# An antibody Fv against a Bacillota CoA-binding domain

The binder covers a patchwork of loops and helices on a CoA-binding domain-containing protein from Bacillota. Phenylalanine, proline and aliphatic side chains make much of this surface nonpolar, while lysines add positive charge.

Target, possibly one domain of the protein: MDYVEEALKRKVWAVVGATDTKEKFGYKIYKNLKLSGYTVYPVNPHYQSVDGDICYESLLKLPVLPEVVDMVVSPKIGDKFVEEAAKLGVDIIWFQPGAESEELVNKAKNLGLNVVYNTCVMIESDKRK

Starting Fv: VH: QVQLVQSGAEVKKPGSSVKVSCKASGGNFRISGIHWVRQAPGQGLEWMGGILPLFDSTDYNQRFKGRVTITADESTSTAYMELSSLRSEDTAVYYCARAESEFVDGLGLQYWGQGTLVTVSS VL: DIVMTQTPLSLSVTPGQPASISCRSSQSLPNSNEPIVVHWYLQKPGQSPQLLIYFVSDRASGVPDRFSGSGSGTDFTLKISRVEAEDVGVYYCMQSLQLPLTFGQGTKLEIK

Predicted structure:
Amino acid sequence: MDYVEEALKRKVWAVVGATDTKEKFGYKIYKNLKLSGYTVYPVNPHYQSVDGDICYESLLKLPVLPEVVDMVVSPKIGDKFVEEAAKLGVDIIWFQPGAESEELVNKAKNLGLNVVYNTCVMIESDKRK
Amino acid sequence: QVQLVQSGAEVKKPGSSVKVSCKASGGNFRISGIHWVRQAPGQGLEWMGGILPLFDSTDYNQRFKGRVTITADESTSTAYMELSSLRSEDTAVYYCARAESEFVDGLGLQYWGQGTLVTVSS
Amino acid sequence: DIVMTQTPLSLSVTPGQPASISCRSSQSLPNSNEPIVVHWYLQKPGQSPQLLIYFVSDRASGVPDRFSGSGSGTDFTLKISRVEAEDVGVYYCMQSLQLPLTFGQGTKLEIK
């Protein structure tokens, strides 16, 4: 549960489910993290770019290893990205509300990922301003 | 475990207003979208609007914009829908429903209140 | 607004027989890195709607496996492999891709 503080101290993030649709939370979270000074990579196989930045089809295609992976996709879609994050040795995975399931959280923990869930990155960032 | 309990039935006169409450238990109210759906007698379901308490953000069906106000009280975990300038065609059962998550674009309206009958008659 | 059109509007089925309900959207519901957001609800007589199927084909908790959903683009289908007496009610499809959220007209299922 204390991985919230640890995640917010990291610098390199990936947002799985980042979109270019401004009313969706994948866009809002991606934009918010960029404006907060993080180095953020958008991951979504259906987009070439998000908010003017190159978008990657998978975590495996990123140019650098992200320290935190922020999940803004359903558990069904997120399952594959949890496996990619574990393969890469990502430090922290953060499931936005609704991106988690009991099964997926347990899978992530069993693969050795430090897990944050049941809270929004934007809320937690605001609390610390 | 998530439950939505609505206020009781109301009889209203044309031109007045009604305010229906929806008390949520279970889950995290602040990050839960609460939506309002009505059903006129013998008719289908019609979405009226919704609120996400985290951002105090509301969206309204254009058909009701100007007459409907949706609010939430985090301290009581209660959402409210107020419909003004009531007409006889507003006679309906009004449901609150909770989206599973607004963040991943709706796993649907998974949890529903019991419904509140509002009858508009002179 | 995205219009969801159901056919048939009424269905009378002998117990044990299959049933199929169609839902057509007025525009293509795109497949992205996100699931297609078409859902199915059952409203049993005198009850609130209950979620049956979400994301086109995923069964909600406690829903029997005789219920299945499929579809893409503009065409979506709910199937009941063997209708039982408890399946009586009105079935609605709904899209949550964009606001306003819109439901189909409903399909009333009755037992012969």

Binder residues are marked HC (heavy chain) or LC (light chain), and unmarked residues are the target's. Numbering runs sequentially along each chain. At the outset, heavy-chain loops cover Phe25, Pro97 and Ile123, and acidic side chains pair with Lys24 and Lys76. Every structure and change in binding described here is computed, not measured.

Each step mutates the parent sequence, the best design up to that point.

## Step 1: HC Ser101Asp and LC Ser32Thr

With HC Ser101Asp and LC Ser32Thr, predicted binding is much weaker. In the parent, HC Ser101 of CDR-H3 hydrogen-bonds to the Pro97 backbone, while LC Ser32 only grazes His46. The variant cannot be placed reliably. Aspartate lacks serine's hydrogen-bond donor, a plausible cause, although the pair does not isolate it.

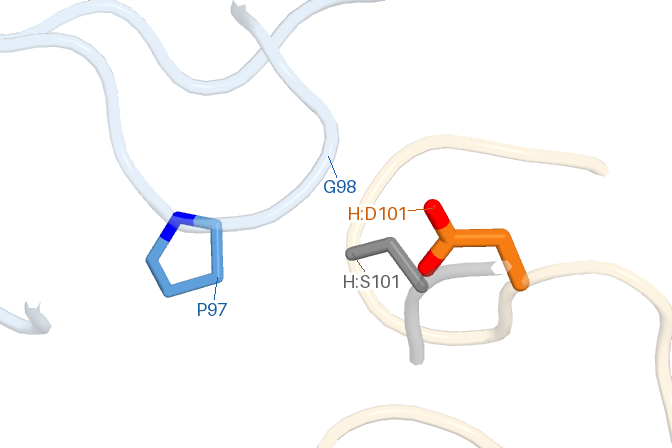
HC Ser101Asp beside Pro97 and Gly98, with the old side chain gray, the new one orange and target residues blue. Each close-up shows one of several predicted models, with close polar atoms joined by dashes; some don't hold up in repeat predictions, and the text doesn't count them.

## Step 2: LC Ser32Gly and LC Val38Pro

LC Ser32Gly and LC Val38Pro are favored by the calculation and enter the parent sequence. Neither new CDR-L1 residue holds a steady target contact, but the pose shifts: HC Leu107 meets Gly98, LC Asn31 meets Ile77, and LC Ile36 meets Lys76. Glycine frees the backbone and proline restricts it, so the benefit may come from a reshaped loop.

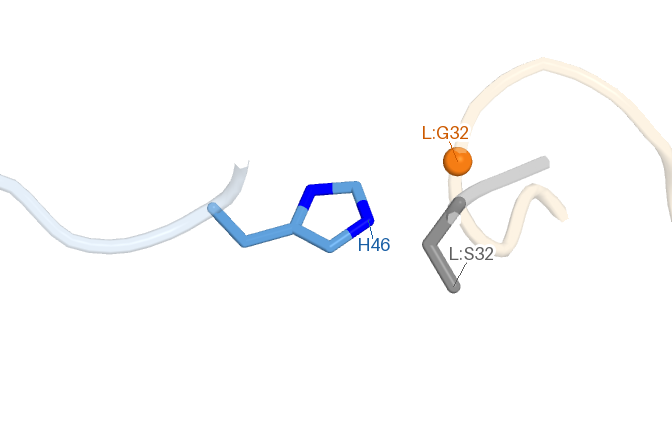
LC Ser32Gly near His46, with the old binder laid onto the new pose.

## Step 3: HC Glu102Asp and HC Phe103Trp

The predicted effect of HC Glu102Asp with HC Phe103Trp is strongly negative. HC Glu102 merely brushes Phe25, whereas HC Phe103 nestles against Phe25, Pro97 and Cys120. No dependable pose emerges after the change. The larger indole may not fit this nonpolar site, though the shortened acid could contribute.

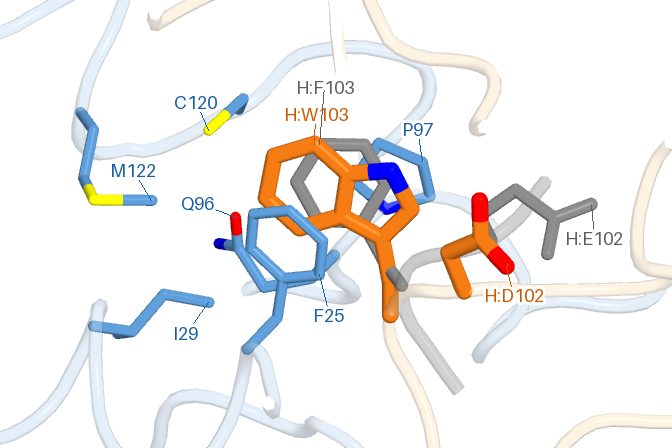
HC Phe103Trp and HC Glu102Asp, with target residues including Phe25, Pro97 and Cys120.

## Step 4: HC Leu54Tyr, HC Glu102Tyr and LC Asn33Gly

Together, HC Leu54Tyr, HC Glu102Tyr and LC Asn33Gly strengthen predicted binding, and all are kept. In CDR-H2, HC Tyr54 preserves the contact with Ile123 and adds a hydrogen bond to Asp126. HC Tyr102 skims Phe25 as the glutamate does, and LC position 33 has no steady contact on either side of this step. Elsewhere, HC Phe55 gains Ile123 and HC Val104 gains Ser74. The added contacts may explain the gain, but no single mutation can be credited.

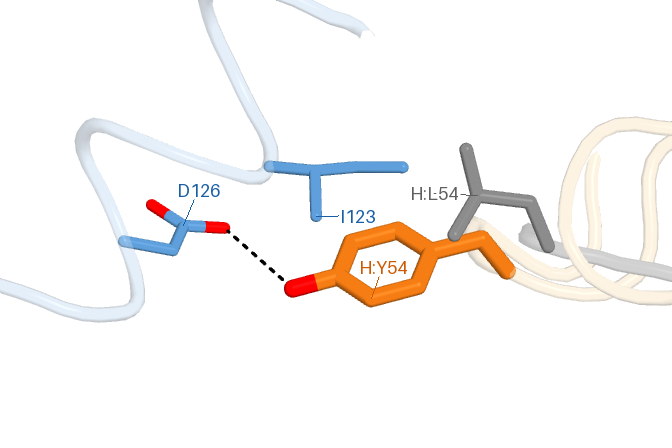
HC Leu54Tyr with Ile123 and Asp126.

## Step 5: HC Tyr102Asn and HC Phe103Asn

HC Tyr102Asn and HC Phe103Asn make the Fv less likely to bind, by the model. HC Asn102 remains peripheral, while HC Asn103 keeps Phe25 but gives up Pro97 and Cys120. HC Phe55 also loses Ile123, although LC Ser57 gains a hydrogen bond to Lys76. A small amide is probably a poor substitute for a phenyl ring on this nonpolar patch.

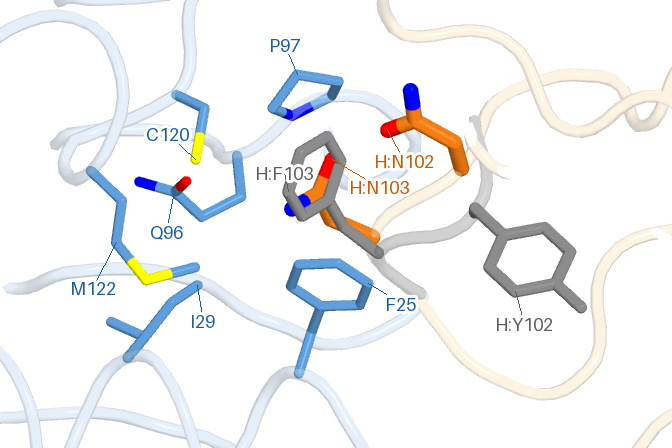
HC Phe103Asn and HC Tyr102Asn, with target residues including Phe25, Pro97 and Cys120.

## Step 6: HC Asp105Tyr and LC Glu34Asp

The combination of HC Asp105Tyr and LC Glu34Asp is heavily disfavored by the calculation. The parent's HC Asp105 forms a salt bridge with Lys24, while LC Glu34 by now only grazes Lys76. The variant's placement is uncertain. Replacing the lysine's charged partner with a bulky neutral ring seems the likelier cause.

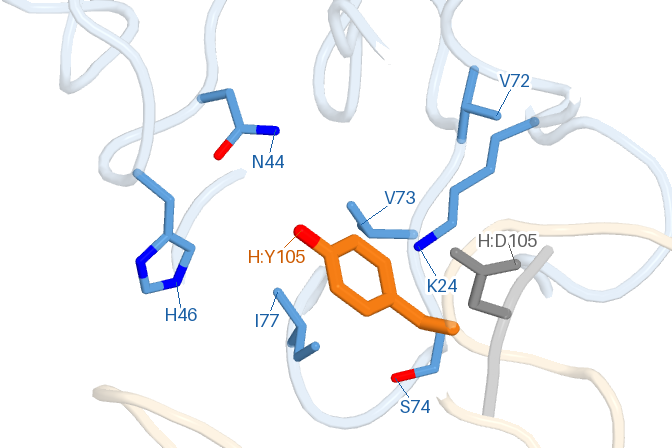
HC Asp105Tyr, with target residues including Lys24, Asn44 and Val73.

## Step 7: HC Asp105Tyr, LC Glu34Asp and LC Phe55Asp

When LC Phe55Asp joins HC Asp105Tyr and LC Glu34Asp, predicted binding is again far weaker than the parent's. LC Phe55 of CDR-L2 lies against Ser74, Pro75 and Lys76, with a backbone hydrogen bond to the last. An aspartate might in principle pair with that lysine, but no reliable pose returns. Its own effect is hidden by the other two mutations.

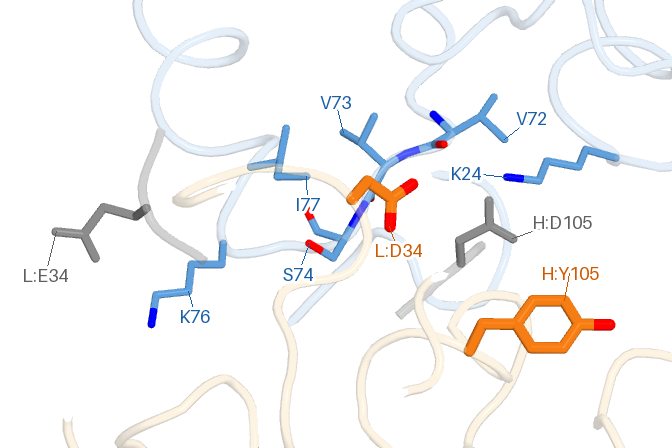
LC Glu34Asp and HC Asp105Tyr near Lys24, Lys76 and Ile77, with the variant laid onto the earlier pose.

## Step 8: HC Ser101Gly and HC Leu107Arg

HC Ser101Gly with HC Leu107Arg has a large negative predicted effect. The serine rests on Pro97 and bonds to its backbone, and the leucine covers Gly98. Without them, the model finds no convincing complex. Either the loss of the hydroxyl or a long charged side chain beside this target loop could be responsible.

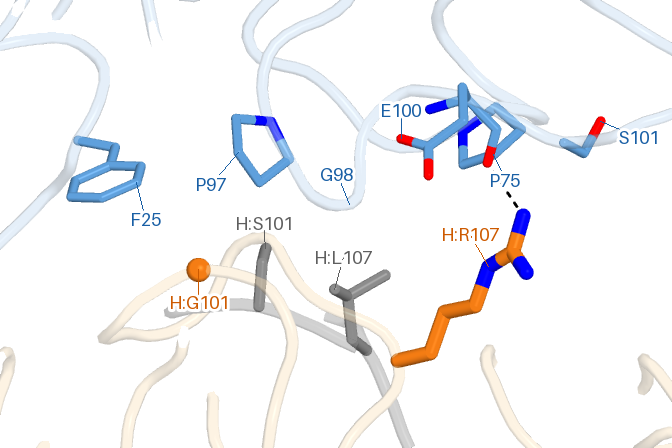
HC Ser101Gly and HC Leu107Arg, with target residues including Pro75, Pro97 and Gly98.

## Step 9: HC Tyr54Ala and HC Val104Gly

An Fv carrying HC Tyr54Ala and HC Val104Gly is much less likely to bind, by the model. The tyrosine engages Ile123 and Asp126, while the valine fits among Val72, Val73, Ser74, Gly98 and Ala99. Trimming both leaves no trustworthy pose, presumably because too much packing surface disappears.

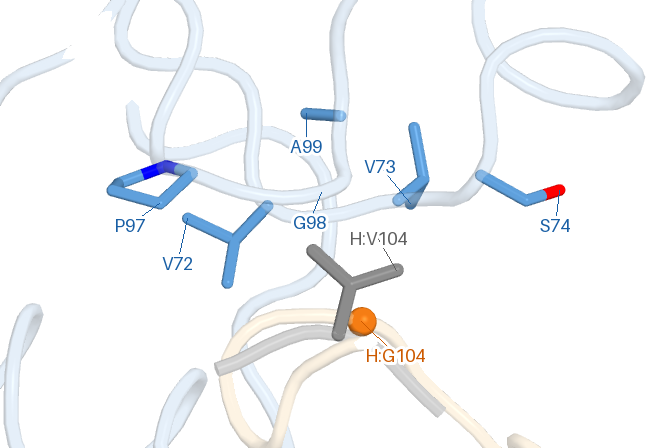
HC Val104Gly amid Val72, Val73, Ser74, Pro97, Gly98 and Ala99.

## Step 10: HC Tyr54Leu, LC Leu29Asn and LC Gln98Leu

For HC Tyr54Leu, LC Leu29Asn and LC Gln98Leu, the predicted effect is positive, giving a new parent sequence. The restored HC Leu54 keeps Ile123 but forfeits the bond to Asp126, which therefore looks dispensable. LC position 29 still lacks a steady contact, and LC Leu98 now brushes Thr21 and Lys24.

The pose shifts, so that LC Glu34 gains hydrogen bonds to Thr19 and Asn44, and HC Phe55 reaches Cys120. Packing is lost between HC Ser101 and Pro97, and LC Ile36 leaves Lys76 and Ile77. The benefit plausibly comes from this reseating.

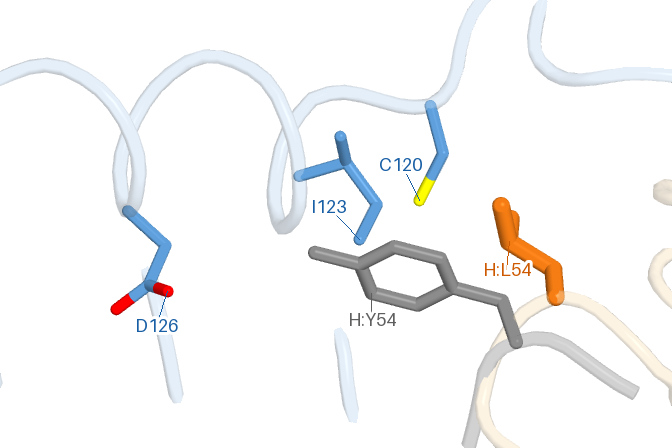
HC Tyr54Leu with Cys120, Ile123 and Asp126.

## Step 11: HC Ile31Leu and LC Glu34Gln

HC Ile31Leu and LC Glu34Gln weaken predicted binding sharply. Either residue at HC position 31 rests on Pro97. LC Glu34, however, hydrogen-bonds to Thr19, Asn44 and Tyr47, whereas glutamine only skims His46, Val73, Ser74 and Ile77. This suggests that the polar site prefers a carboxylate as acceptor. Other contacts are traded, and HC Glu100 approaches the target's Glu100, where like charges may repel.

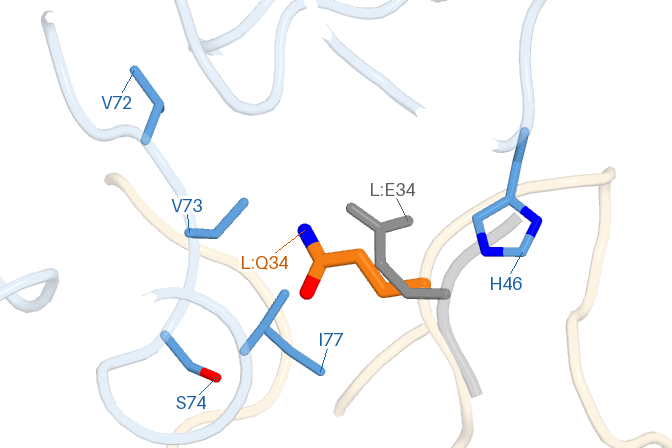
LC Glu34Gln near His46, Val73, Ser74 and Ile77, with the old binder laid onto the new pose.

## Step 12: HC Leu52Ile and LC Leu97Gly

HC Leu52Ile paired with LC Leu97Gly is disfavored by the calculation. HC position 52 still touches Phe25, and LC position 97 retains its backbone hydrogen bond to Lys24. Neighboring LC Ser96 loses its own backbone bond to that lysine, perhaps because glycine loosens CDR-L3.

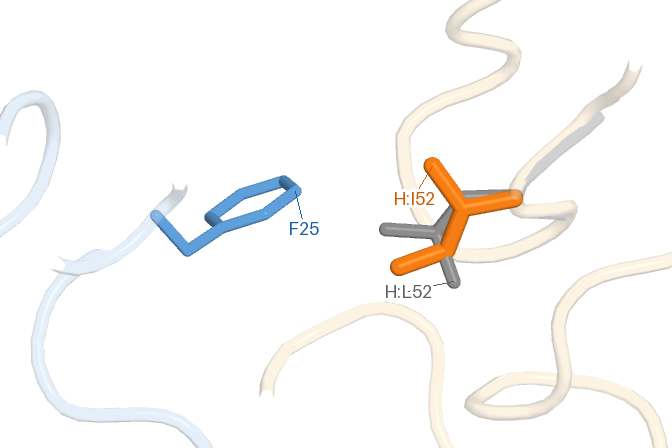
HC Leu52Ile beside Phe25.

## Step 13: HC Leu54Val and LC Val37Ile

With HC Leu54Val and LC Val37Ile, predicted binding is stronger, and both pass into the parent sequence. HC Val54 meets Ile123 as leucine does, and neither residue at LC position 37 steadily touches the target. The contacts do not explain the gain.

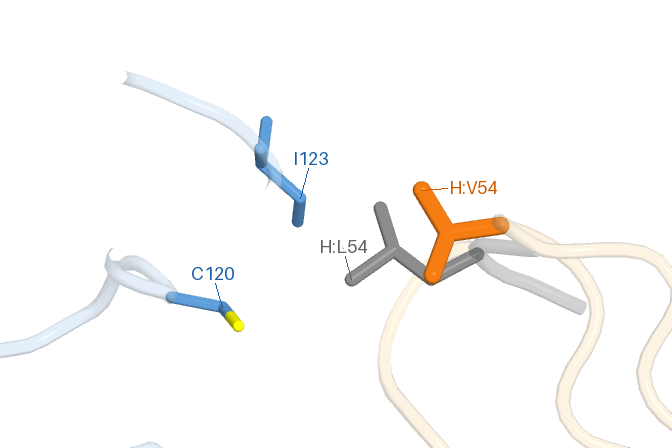
HC Leu54Val with Cys120 and Ile123.

## Step 14: HC Ser57Gly and LC Gly32Ala

The predicted effect of HC Ser57Gly and LC Gly32Ala is negative. HC position 57 loses a glancing contact with Lys28, while LC position 32 grazes His46 either way. Such small differences explain little, though altered backbone preferences may matter.

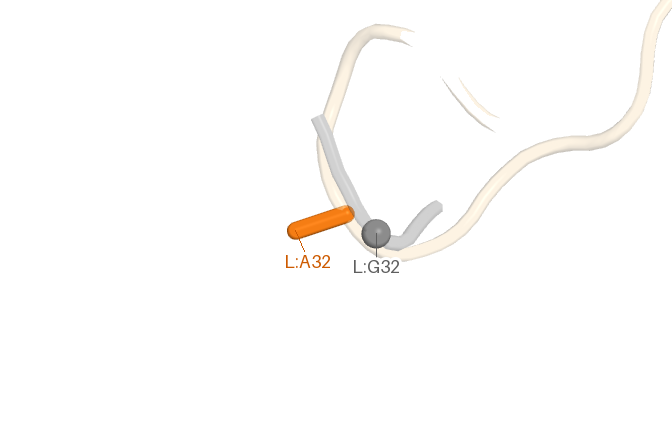
LC Gly32Ala, with no target residue close enough to be drawn.

## The resulting design

The best design comes from step 13: VH: QVQLVQSGAEVKKPGSSVKVSCKASGGNFRISGIHWVRQAPGQGLEWMGGILPVFDSTDYNQRFKGRVTITADESTSTAYMELSSLRSEDTAVYYCARAESYFVDGLGLQYWGQGTLVTVSS VL: DIVMTQTPLSLSVTPGQPASISCRSSQSNPNGGEPIIPHWYLQKPGQSPQLLIYFVSDRASGVPDRFSGSGSGTDFTLKISRVEAEDVGVYYCMQSLLLPLTFGQGTKLEIK

It carries HC Leu54Val, HC Glu102Tyr, LC Leu29Asn, LC Ser32Gly, LC Asn33Gly, LC Val37Ile, LC Val38Pro and LC Gln98Leu. Its predicted binding is far stronger than the starting Fv's, and its interface is modelled with confidence.

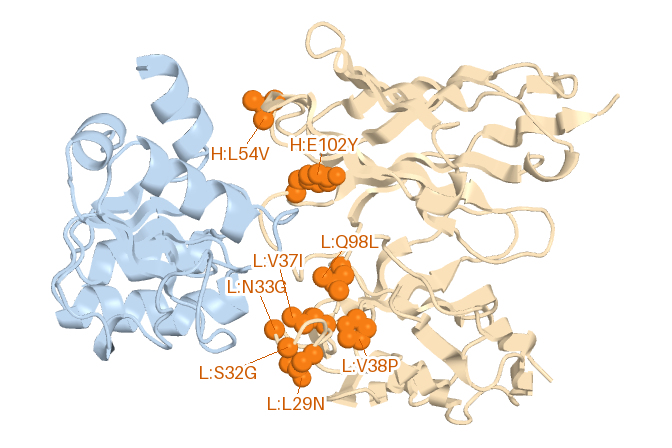
The final complex, with the target pale blue, the binder pale orange and side chains that differ from the start as orange spheres.

## What this target wants

The predictions favor a nonpolar heavy-chain core: phenyl rings at HC 55 and HC 103 against Phe25 and Cys120, a compact valine at HC 104 beside Val72 and Gly98, and aliphatic residues at HC 31, HC 52, HC 54 and HC 107. LC Phe55 extends the packing to Lys76 and Ile77.

Around that core, they favor matched polar partners: HC Ser101 for the Pro97 backbone, HC Asp105 for Lys24, LC Asp58 for Lys76, and LC Glu34 for Asn44 and Tyr47.

The computed gains come from mutations at the margins, always including CDR-L1 residues with little direct contact. The model disfavors variants that resize HC Phe103, strip HC Val104, replace HC Ser101, or neutralize HC Asp105 or LC Glu34, although each is tested only alongside other mutations.